Target, the YokE-like PH domain-containing protein from Nocardioides (possibly one domain of it): MSRGPTAADVLADCAPYLDGETELLAFVVGRALNDRLLYVVTPRAVHVIRLGSGLGGRLRPKEQLGSWPRGEVEVEDGIASVRVGPHRAKVRLSDRGQAAEVARLAATPG

Starting nanobody, numbered sequentially along the chain: QVQLQESGGGLVQAGGSLRLSCAASGSISSIYAMGWYRQAPGKEREFVAGIFRGGSTNYADSVKGRFTISRDNDTVYLQMNSLKPEDTAVYYCAALRQYPGSTYRAAYYWGQGTQVTVSS

Predicted complex (target, then binder):
């Protein structure tokens, strides 16, 4: 059986989308209506990255939808969801802890 | 914490081959993935190829079928065949470390880069 993509699987090629930061404090992948979104918190900022399929079918980073200094963006977490600014996604229940940590750190100034 | 040393760059004619090496040292037991990025003058650094701890691989579409990433212990290789002038760039080894004892902390580590120049 296969699982859906995990944040760790996608992180291997996301470095260019993190504004030069190299330390990742928390991260989670979620599902929005037509997209998969990767949320990454670094020491200075929270980043939202749109994921899409490459030619080989593996999920790949496509664009940075937004980046905000930590504590300077509206953040919500739900039972199985997370929102950073205008970008909300549902997360798997097994990823609730990741989503909560993203929300907590994104809401806290760095 | 993690040190990466690239080697194997150089000048080669179009259609030729090169093999890059990247030796990792330091806190390597927690490395989740290693791979290669490249940066041409005036362009953003882009992903080239990666290999996960479990052995699975991932390639940029522009190099798929021409480049092969492999690992032997703590050294990662990039075999580059059918090289084109547009492959000219500084190639950087990268490692993604997932911190032990942390739920979801990770970090990228970079080598200093090795120049690959493909002449036409």
């Amino acid at each position: 059986m296969s699982r859906g993509p995990t944040a760790a699987d996608v992180l291997a090629d996301c470095a260019p989308y993190l504004d030069g930061e190299t330390e990742l404090l928390a991260f989670v992948v979620g599902r929005a209506l037509n997209d998969r979104l990767l949320y990454v918190v670094t020491p200075r900022a929270v980043h939202v990255i749109r994921l899409g399929s490459g030619l080989g079918g593996r999920l790949r980073p496509k664009e940075q939808l937004g980046s905000w200094p930590r504590g300077e963006v509206e953040v919500e977490d739900g039972i199985a969801s997370v929102r950073v600014g205008p970008h909300r996604a549902k997360v798997r229940l097994s990823d609730r802890g990741q989503a909560a940590e993203v929300a907590r750190l994104a809401a806290t100034p760095g | 914490q993690v040190q990466l040393q690239e080697s194997g760059g150089g000048l080669v004619q179009a259609g030729g081959s090169l093999r890059l090496s990247c030796a990792a040292s330091g806190s390597i037991s927690s490395i989740y993935a290693m791979g290669w990025y490249r940066q041409a003058p005036g362009k953003e650094r882009e992903f080239v190829a990666g290999i996960f701890r479990g052995g699975s691989t991932n390639y940029a579409d522009s190099v798929k079928g021409r480049f092969t990433i492999s690992r032997d212990n703590d050294t990662v290789y990039l075999q580059m065949n059918s090289l084109k002038p547009e492959d000219t760039a500084v190639y950087y080894c990268a490692a993604l470390r997932q911190y032990p004892g942390s739920t979801y902390r990770a970090a990228y580590y970079w080598g200093q880069g090795t120049q690959v120049t493909v002449s036409s």

All structures and effects on binding here come from computation, and none has been measured.

## Step 1: G54S + N58Y + P100S

In the starting binder, CDR2 residue Asn58 hydrogen-bonds to target Asp13 and packs against target Arg58; Gly54 and Pro100 make no lasting contact. The combination is expected to help and becomes the parent, the design on which further substitutions are made. Binder Tyr58 lies against target Ala12, Asp13 and Arg58 and hydrogen-bonds to the Ala12 backbone. Its broad ring may explain the gain, since neither serine engages the target, but its contribution is not isolated.

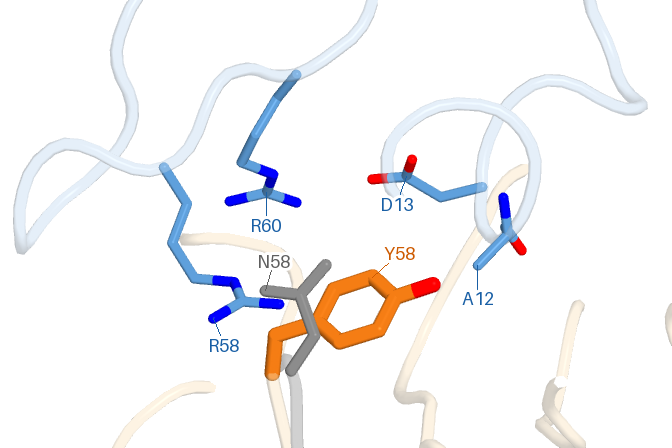
N58Y beside target Ala12, Asp13, Arg58 and Arg60, with the old side chain gray, the new one orange and the target blue. Each close-up shows one of several predicted models, with close polar atoms joined by dashes; a bond that most other predictions lack is treated as absent in the text.

## Step 2: Q98F

The binder's Gln98, in CDR3, only grazes target Ala8 and Phe27. Phenylalanine is predicted to stabilize the complex and is carried forward. It packs against both residues, probably covering this nonpolar patch better than an amide can. Elsewhere, binder Phe52 gains contact with target Arg58, and binder Asp61 with target Leu55.

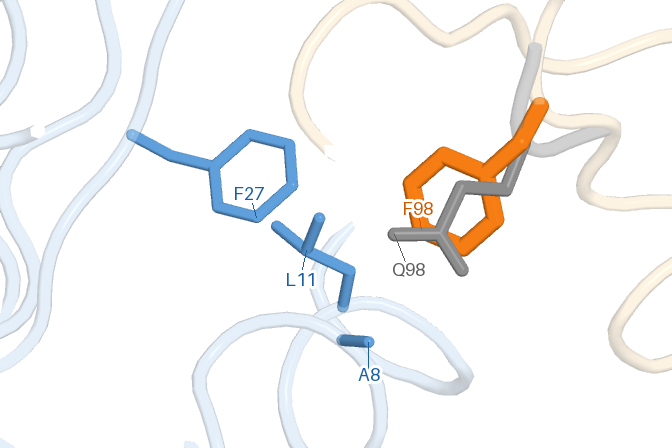
Q98F with target Ala8, Leu11 and Phe27.

## Step 3: Y59W + Y108F

Binder Tyr59 brushes target Arg60. In CDR3, Tyr108 packs against target Leu11, Ala15, Leu18, Thr22 and Leu24, hydrogen-bonds to the Leu11 backbone and pairs its own backbone with Thr22. Together the substitutions are expected to help, and both join the parent.

Trp59 rests on target Leu55. Phe108 gives up the Leu11 contacts, keeps the others and adds target Cys14, while binder Tyr58 loses its hydrogen bond to target Ala12. Added nonpolar packing may outweigh the lost bonds, though either substitution could be responsible.

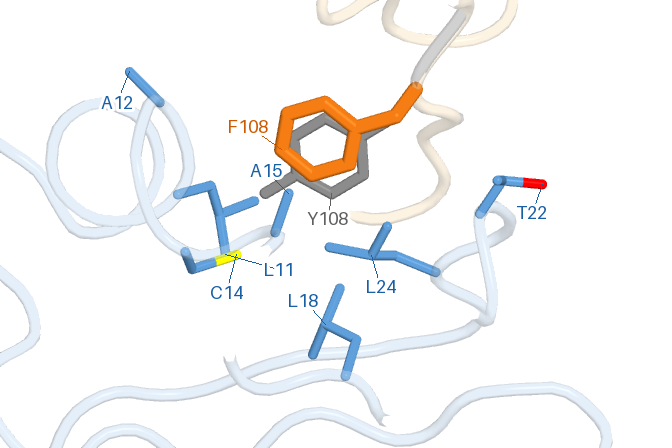
Y108F among target Leu11, Cys14, Ala15, Leu18, Thr22 and Leu24.

## Step 4: L96Q

Leu96, in the binder's CDR3, sits against target Leu11. Glutamine is predicted to destabilize the complex severely, so the parent stands. No reliable binding arrangement emerges, plausibly because a polar amide is a poor partner for the target's leucine.

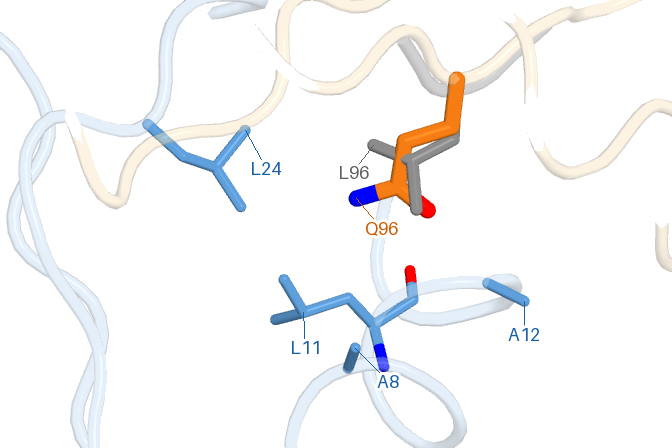
L96Q laid onto the parent's pose, near target Ala8, Leu11, Ala12 and Leu24.

## Step 5: L96D + T103K

Binder Leu96 contacts target Leu11, while Thr103 skims target Phe27 and Gln98. This pair is expected to hurt greatly and is dropped. The binder docks differently, with Asp96 hydrogen-bonding to target Ser81 and the backbone of Ile79 and Ala80; Lys103 finds no stable partner. A charge beside target Leu11 may disfavor the original arrangement, although the lysine could also contribute.

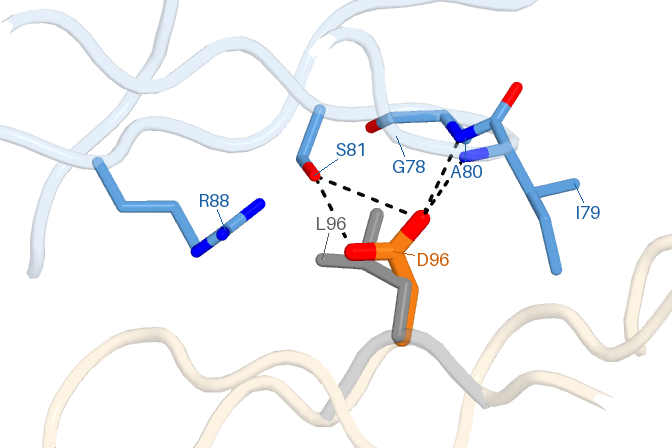
L96D near target Ile79, Ala80 and Ser81, with the parent laid onto the new pose.

## Step 6: L96F + Y104T

In the parent's CDR3, Leu96 meets target Leu11, and Tyr104 lies on target Ala26 and Phe27. The substitutions are predicted to destabilize the complex and are not kept. Phe96 touches target Leu11 and Ala12, while Thr104 trades target Ala26 for Gln98 and retains Phe27. The cost could come from crowding at 96, the missing ring at 104, or both.

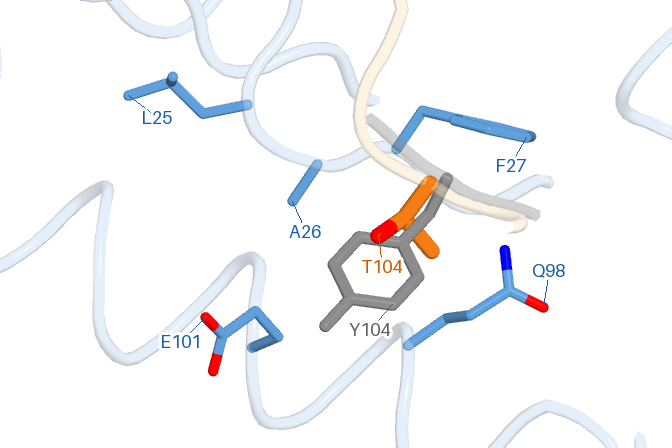
Y104T with target Ala26, Phe27 and Gln98.

## Step 7: Y32N + Y104N

Binder Tyr32, in CDR1, packs against target Ala8 and Asp9 and hydrogen-bonds to the latter; Tyr104 covers target Ala26 and Phe27. Replacing both is expected to hurt, and the parent is retained. The asparagines make only glancing contacts. Binder Tyr99 gains a hydrogen bond to target Glu23 and binder Ala106 meets target Phe27, apparently too little to offset the lost aromatic packing.

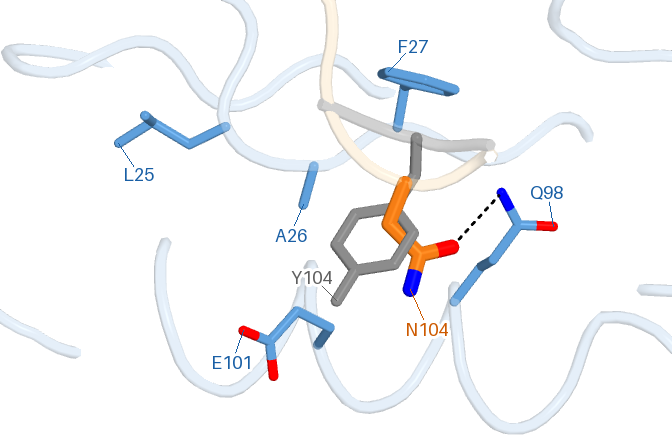
Y104N with target Leu25, Ala26, Phe27 and Gln98.

## Step 8: Y99E

The binder's CDR3 residue Tyr99 has only slight contact with target Glu23. Glutamate is predicted to leave the complex about as stable as before and is not adopted. It makes no persistent contact, suggesting that this position lies outside the main interface.

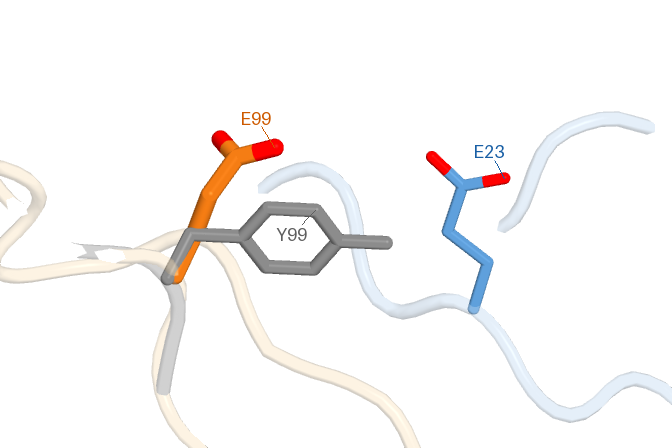
Y99E near target Glu23.

## Step 9: F108L

Binder Phe108 nestles among target Cys14, Ala15, Leu18, Thr22 and Leu24. Leucine is expected to hurt substantially and is discarded. The binder's placement becomes uncertain. Nonpolar character alone seems insufficient: the pocket probably needs the size and flat shape of an aromatic ring.

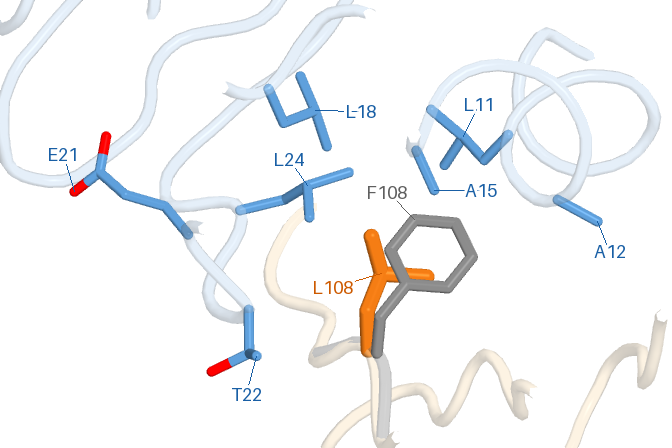
F108L among target Leu11, Ala15, Leu18, Thr22 and Leu24.

## Step 10: F98G + F108H

In the parent, Phe98 covers target Ala8, Leu11 and Phe27, and Phe108 occupies the pocket by target Leu18 and Leu24. The prediction is a strongly destabilized complex, so neither substitution is kept. No dependable pose is found. Glycine removes a side chain and histidine is smaller and more polar than phenylalanine, so both sites may suffer.

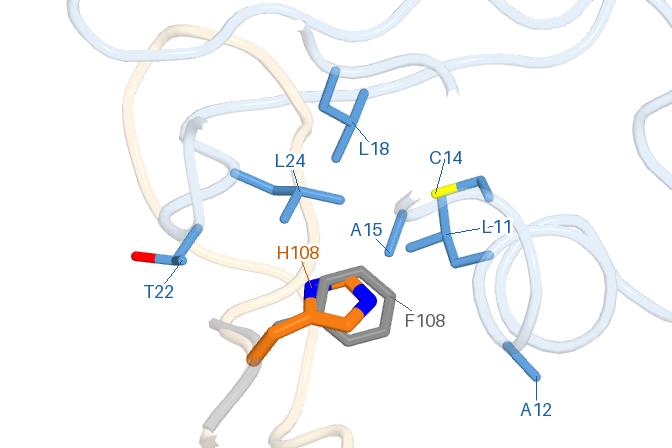
F108H laid onto the parent's pose, among target Cys14, Ala15, Leu18, Thr22 and Leu24.

## Step 11: Y58D

Binder Tyr58 spans target Ala12, Asp13 and Arg58. Aspartate is expected to hurt and is set aside. It forms salt bridges with target Arg58 and Arg60 but leaves Ala12 and Asp13. These charge pairs, likely exposed to water, appear to be worth less than the ring's packing.

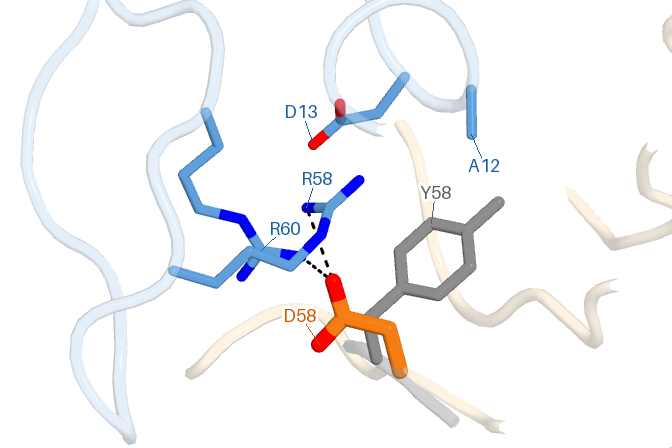
Y58D with target Ala12, Asp13, Arg58 and Arg60.

## Step 12: L96V + Y104L + R105T

Binder Leu96 touches target Leu11, and Tyr104 touches target Ala26 and Phe27. Binder Arg105 forms a salt bridge with target Glu23 and leans on Leu25. The trio is predicted to destabilize the complex sharply and is rejected. With no credible pose, blame cannot be divided among a shorter side chain, a lost ring and a lost charge.

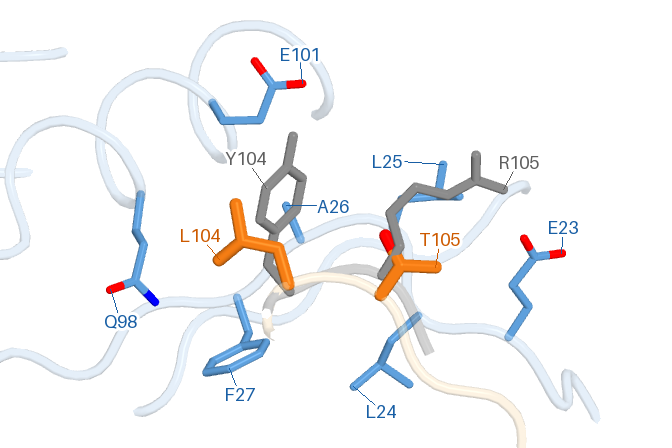
Y104L + R105T along target Glu23, Leu25, Ala26 and Phe27.

## Step 13: A106S

Ala106, in the binder's CDR3, makes a backbone-to-backbone hydrogen bond with target Leu24. Serine is expected to hurt badly, leaving the parent in place. The binder has no well-defined position on the target. Serine could make the same backbone bond, so the likely problem is fitting an extra hydroxyl into a tight, nonpolar space.

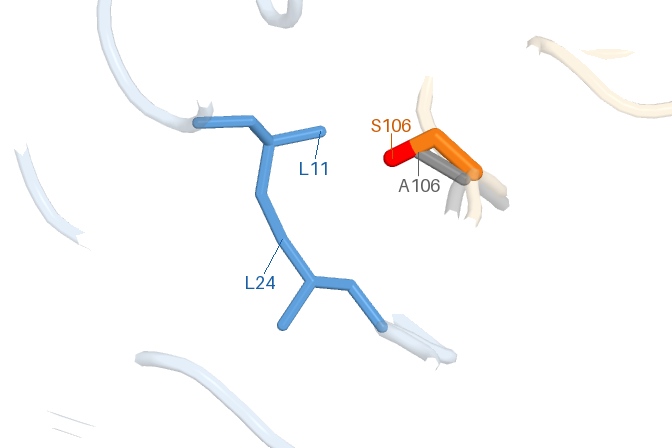
A106S near target Leu11 and Leu24.

## Step 14: F108Q

Binder Phe108 fills the target pocket lined by Cys14, Ala15, Leu18, Thr22 and Leu24. Glutamine is predicted to destabilize the complex greatly and is not taken up. Docking is unresolved, as with leucine, which supports the inference that this pocket needs a large, mostly nonpolar ring.

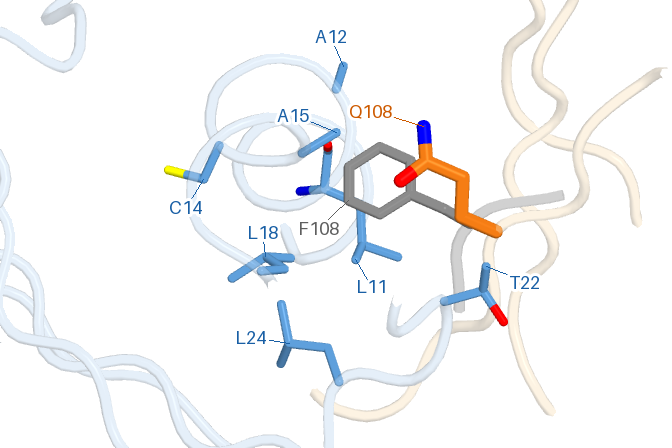
F108Q among target Cys14, Ala15, Leu18, Thr22 and Leu24.

## Step 15: F52Y + Y58W

In the binder's CDR2, Phe52 rests on target Asp9 and Ala12, and Tyr58 on target Ala12, Asp13 and Arg58. Enlarging both is expected to hurt, so the parent stays. Tyr52 adds a hydrogen bond to the target's Asp9 backbone, while Trp58 hydrogen-bonds to target Asp13 and still packs on Ala12 and Arg58. These contacts do not explain the decline.

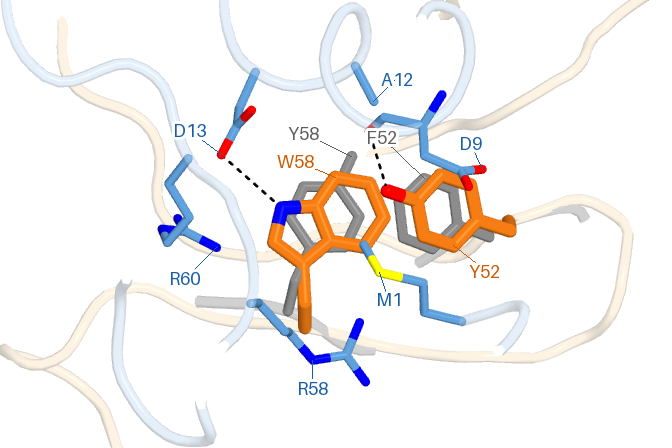
F52Y + Y58W with target Asp9, Ala12, Asp13 and Arg58.

## Step 16: A106V

Binder Ala106 pairs its backbone with target Leu24. Valine is predicted to destabilize the complex heavily and is dropped. No convincing arrangement results. Since polar serine and nonpolar valine fare alike, lack of room is the simplest explanation.

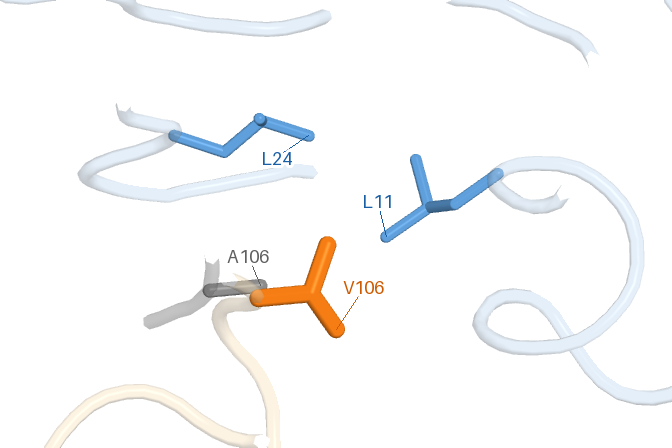
A106V laid onto the parent's pose, near target Leu11 and Leu24.

## Step 17: Y104P

The ring of binder Tyr104 lies over target Ala26 and Phe27. Proline is expected to hurt and is not carried forward. It keeps only the Phe27 contact. Reduced coverage of the target's strand is a likely cause, consistent with the threonine and asparagine variants, though proline also constrains the loop.

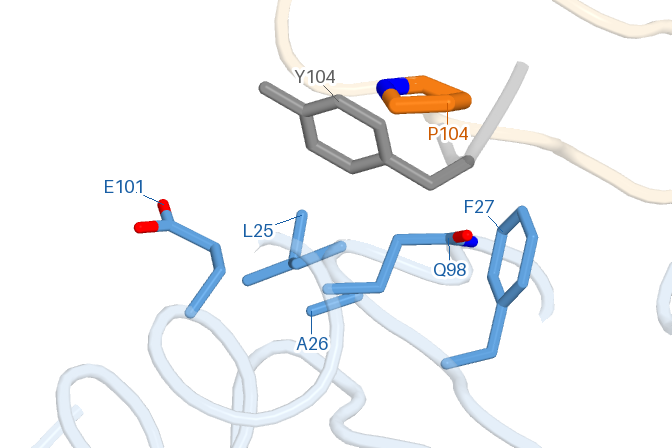
Y104P with target Leu25, Ala26 and Phe27.

## Step 18: F98D

Binder Phe98 packs against target Ala8, Leu11 and Phe27. Aspartate is predicted to destabilize the complex severely, and the parent is kept. The binder cannot be placed reliably, probably because a short, charged side chain is costly to bury on this nonpolar patch.

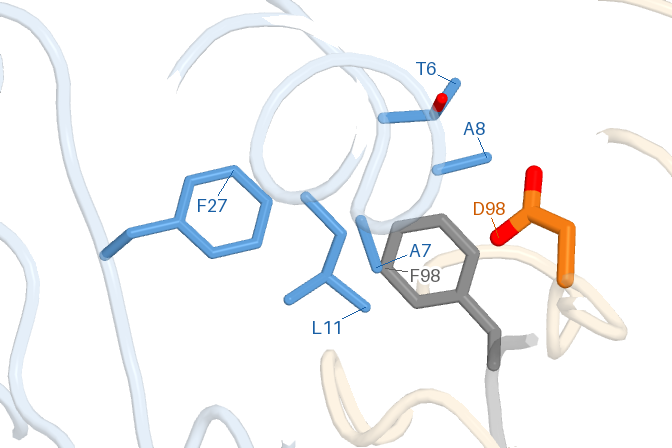
F98D near target Ala8, Leu11 and Phe27.

## What the predictions favor

The best design is the parent from step 3, carrying G54S + N58Y + Y59W + Q98F + P100S + Y108F. Its modelled interface is confident, and it is predicted to bind far better than the starting nanobody.

Its sequence: QVQLQESGGGLVQAGGSLRLSCAASGSISSIYAMGWYRQAPGKEREFVAGIFRSGSTYWADSVKGRFTISRDNDTVYLQMNSLKPEDTAVYYCAALRFYSGSTYRAAFYWGQGTQVTVSS

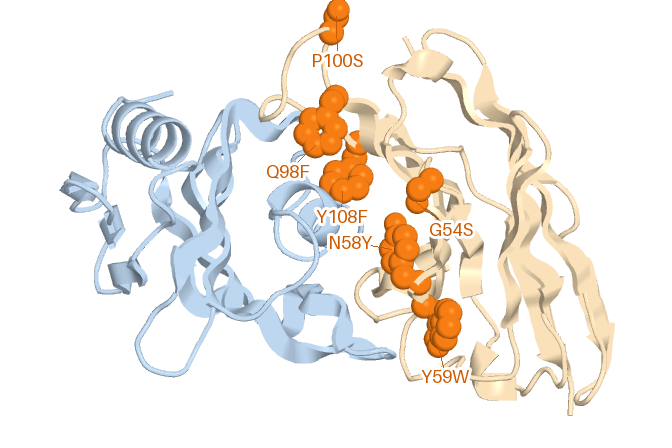
The final complex, with the target pale blue, the binder pale orange and side chains that differ from the start as orange spheres.

The predictions favor nonpolar CDR3 side chains matched to the target in size: Phe108 in the pocket by target Leu18 and Leu24, Phe98 over target Ala8, Leu11 and Phe27, and Leu96 against target Leu11. Binder position 106 appears to need alanine's small size where its backbone pairs with target Leu24.

Around this core, they favor broad rings: binder Tyr104 on target Ala26 and Phe27, and binder Tyr58 across target Ala12, Asp13 and Arg58. The binder's Tyr32, Phe52, Trp59 and salt-bridging Arg105 also contact the target, but were only changed in combinations. Framework residues Tyr37, Phe47, Lys64 and Trp110 add contacts whose importance is untested.

The predictions argue against polar or charged residues at binder positions 96, 98 and 108, extra bulk at 106, and removing the ring at 104 or 108. A new salt bridge or hydrogen bond is not expected to make up reliably for lost packing.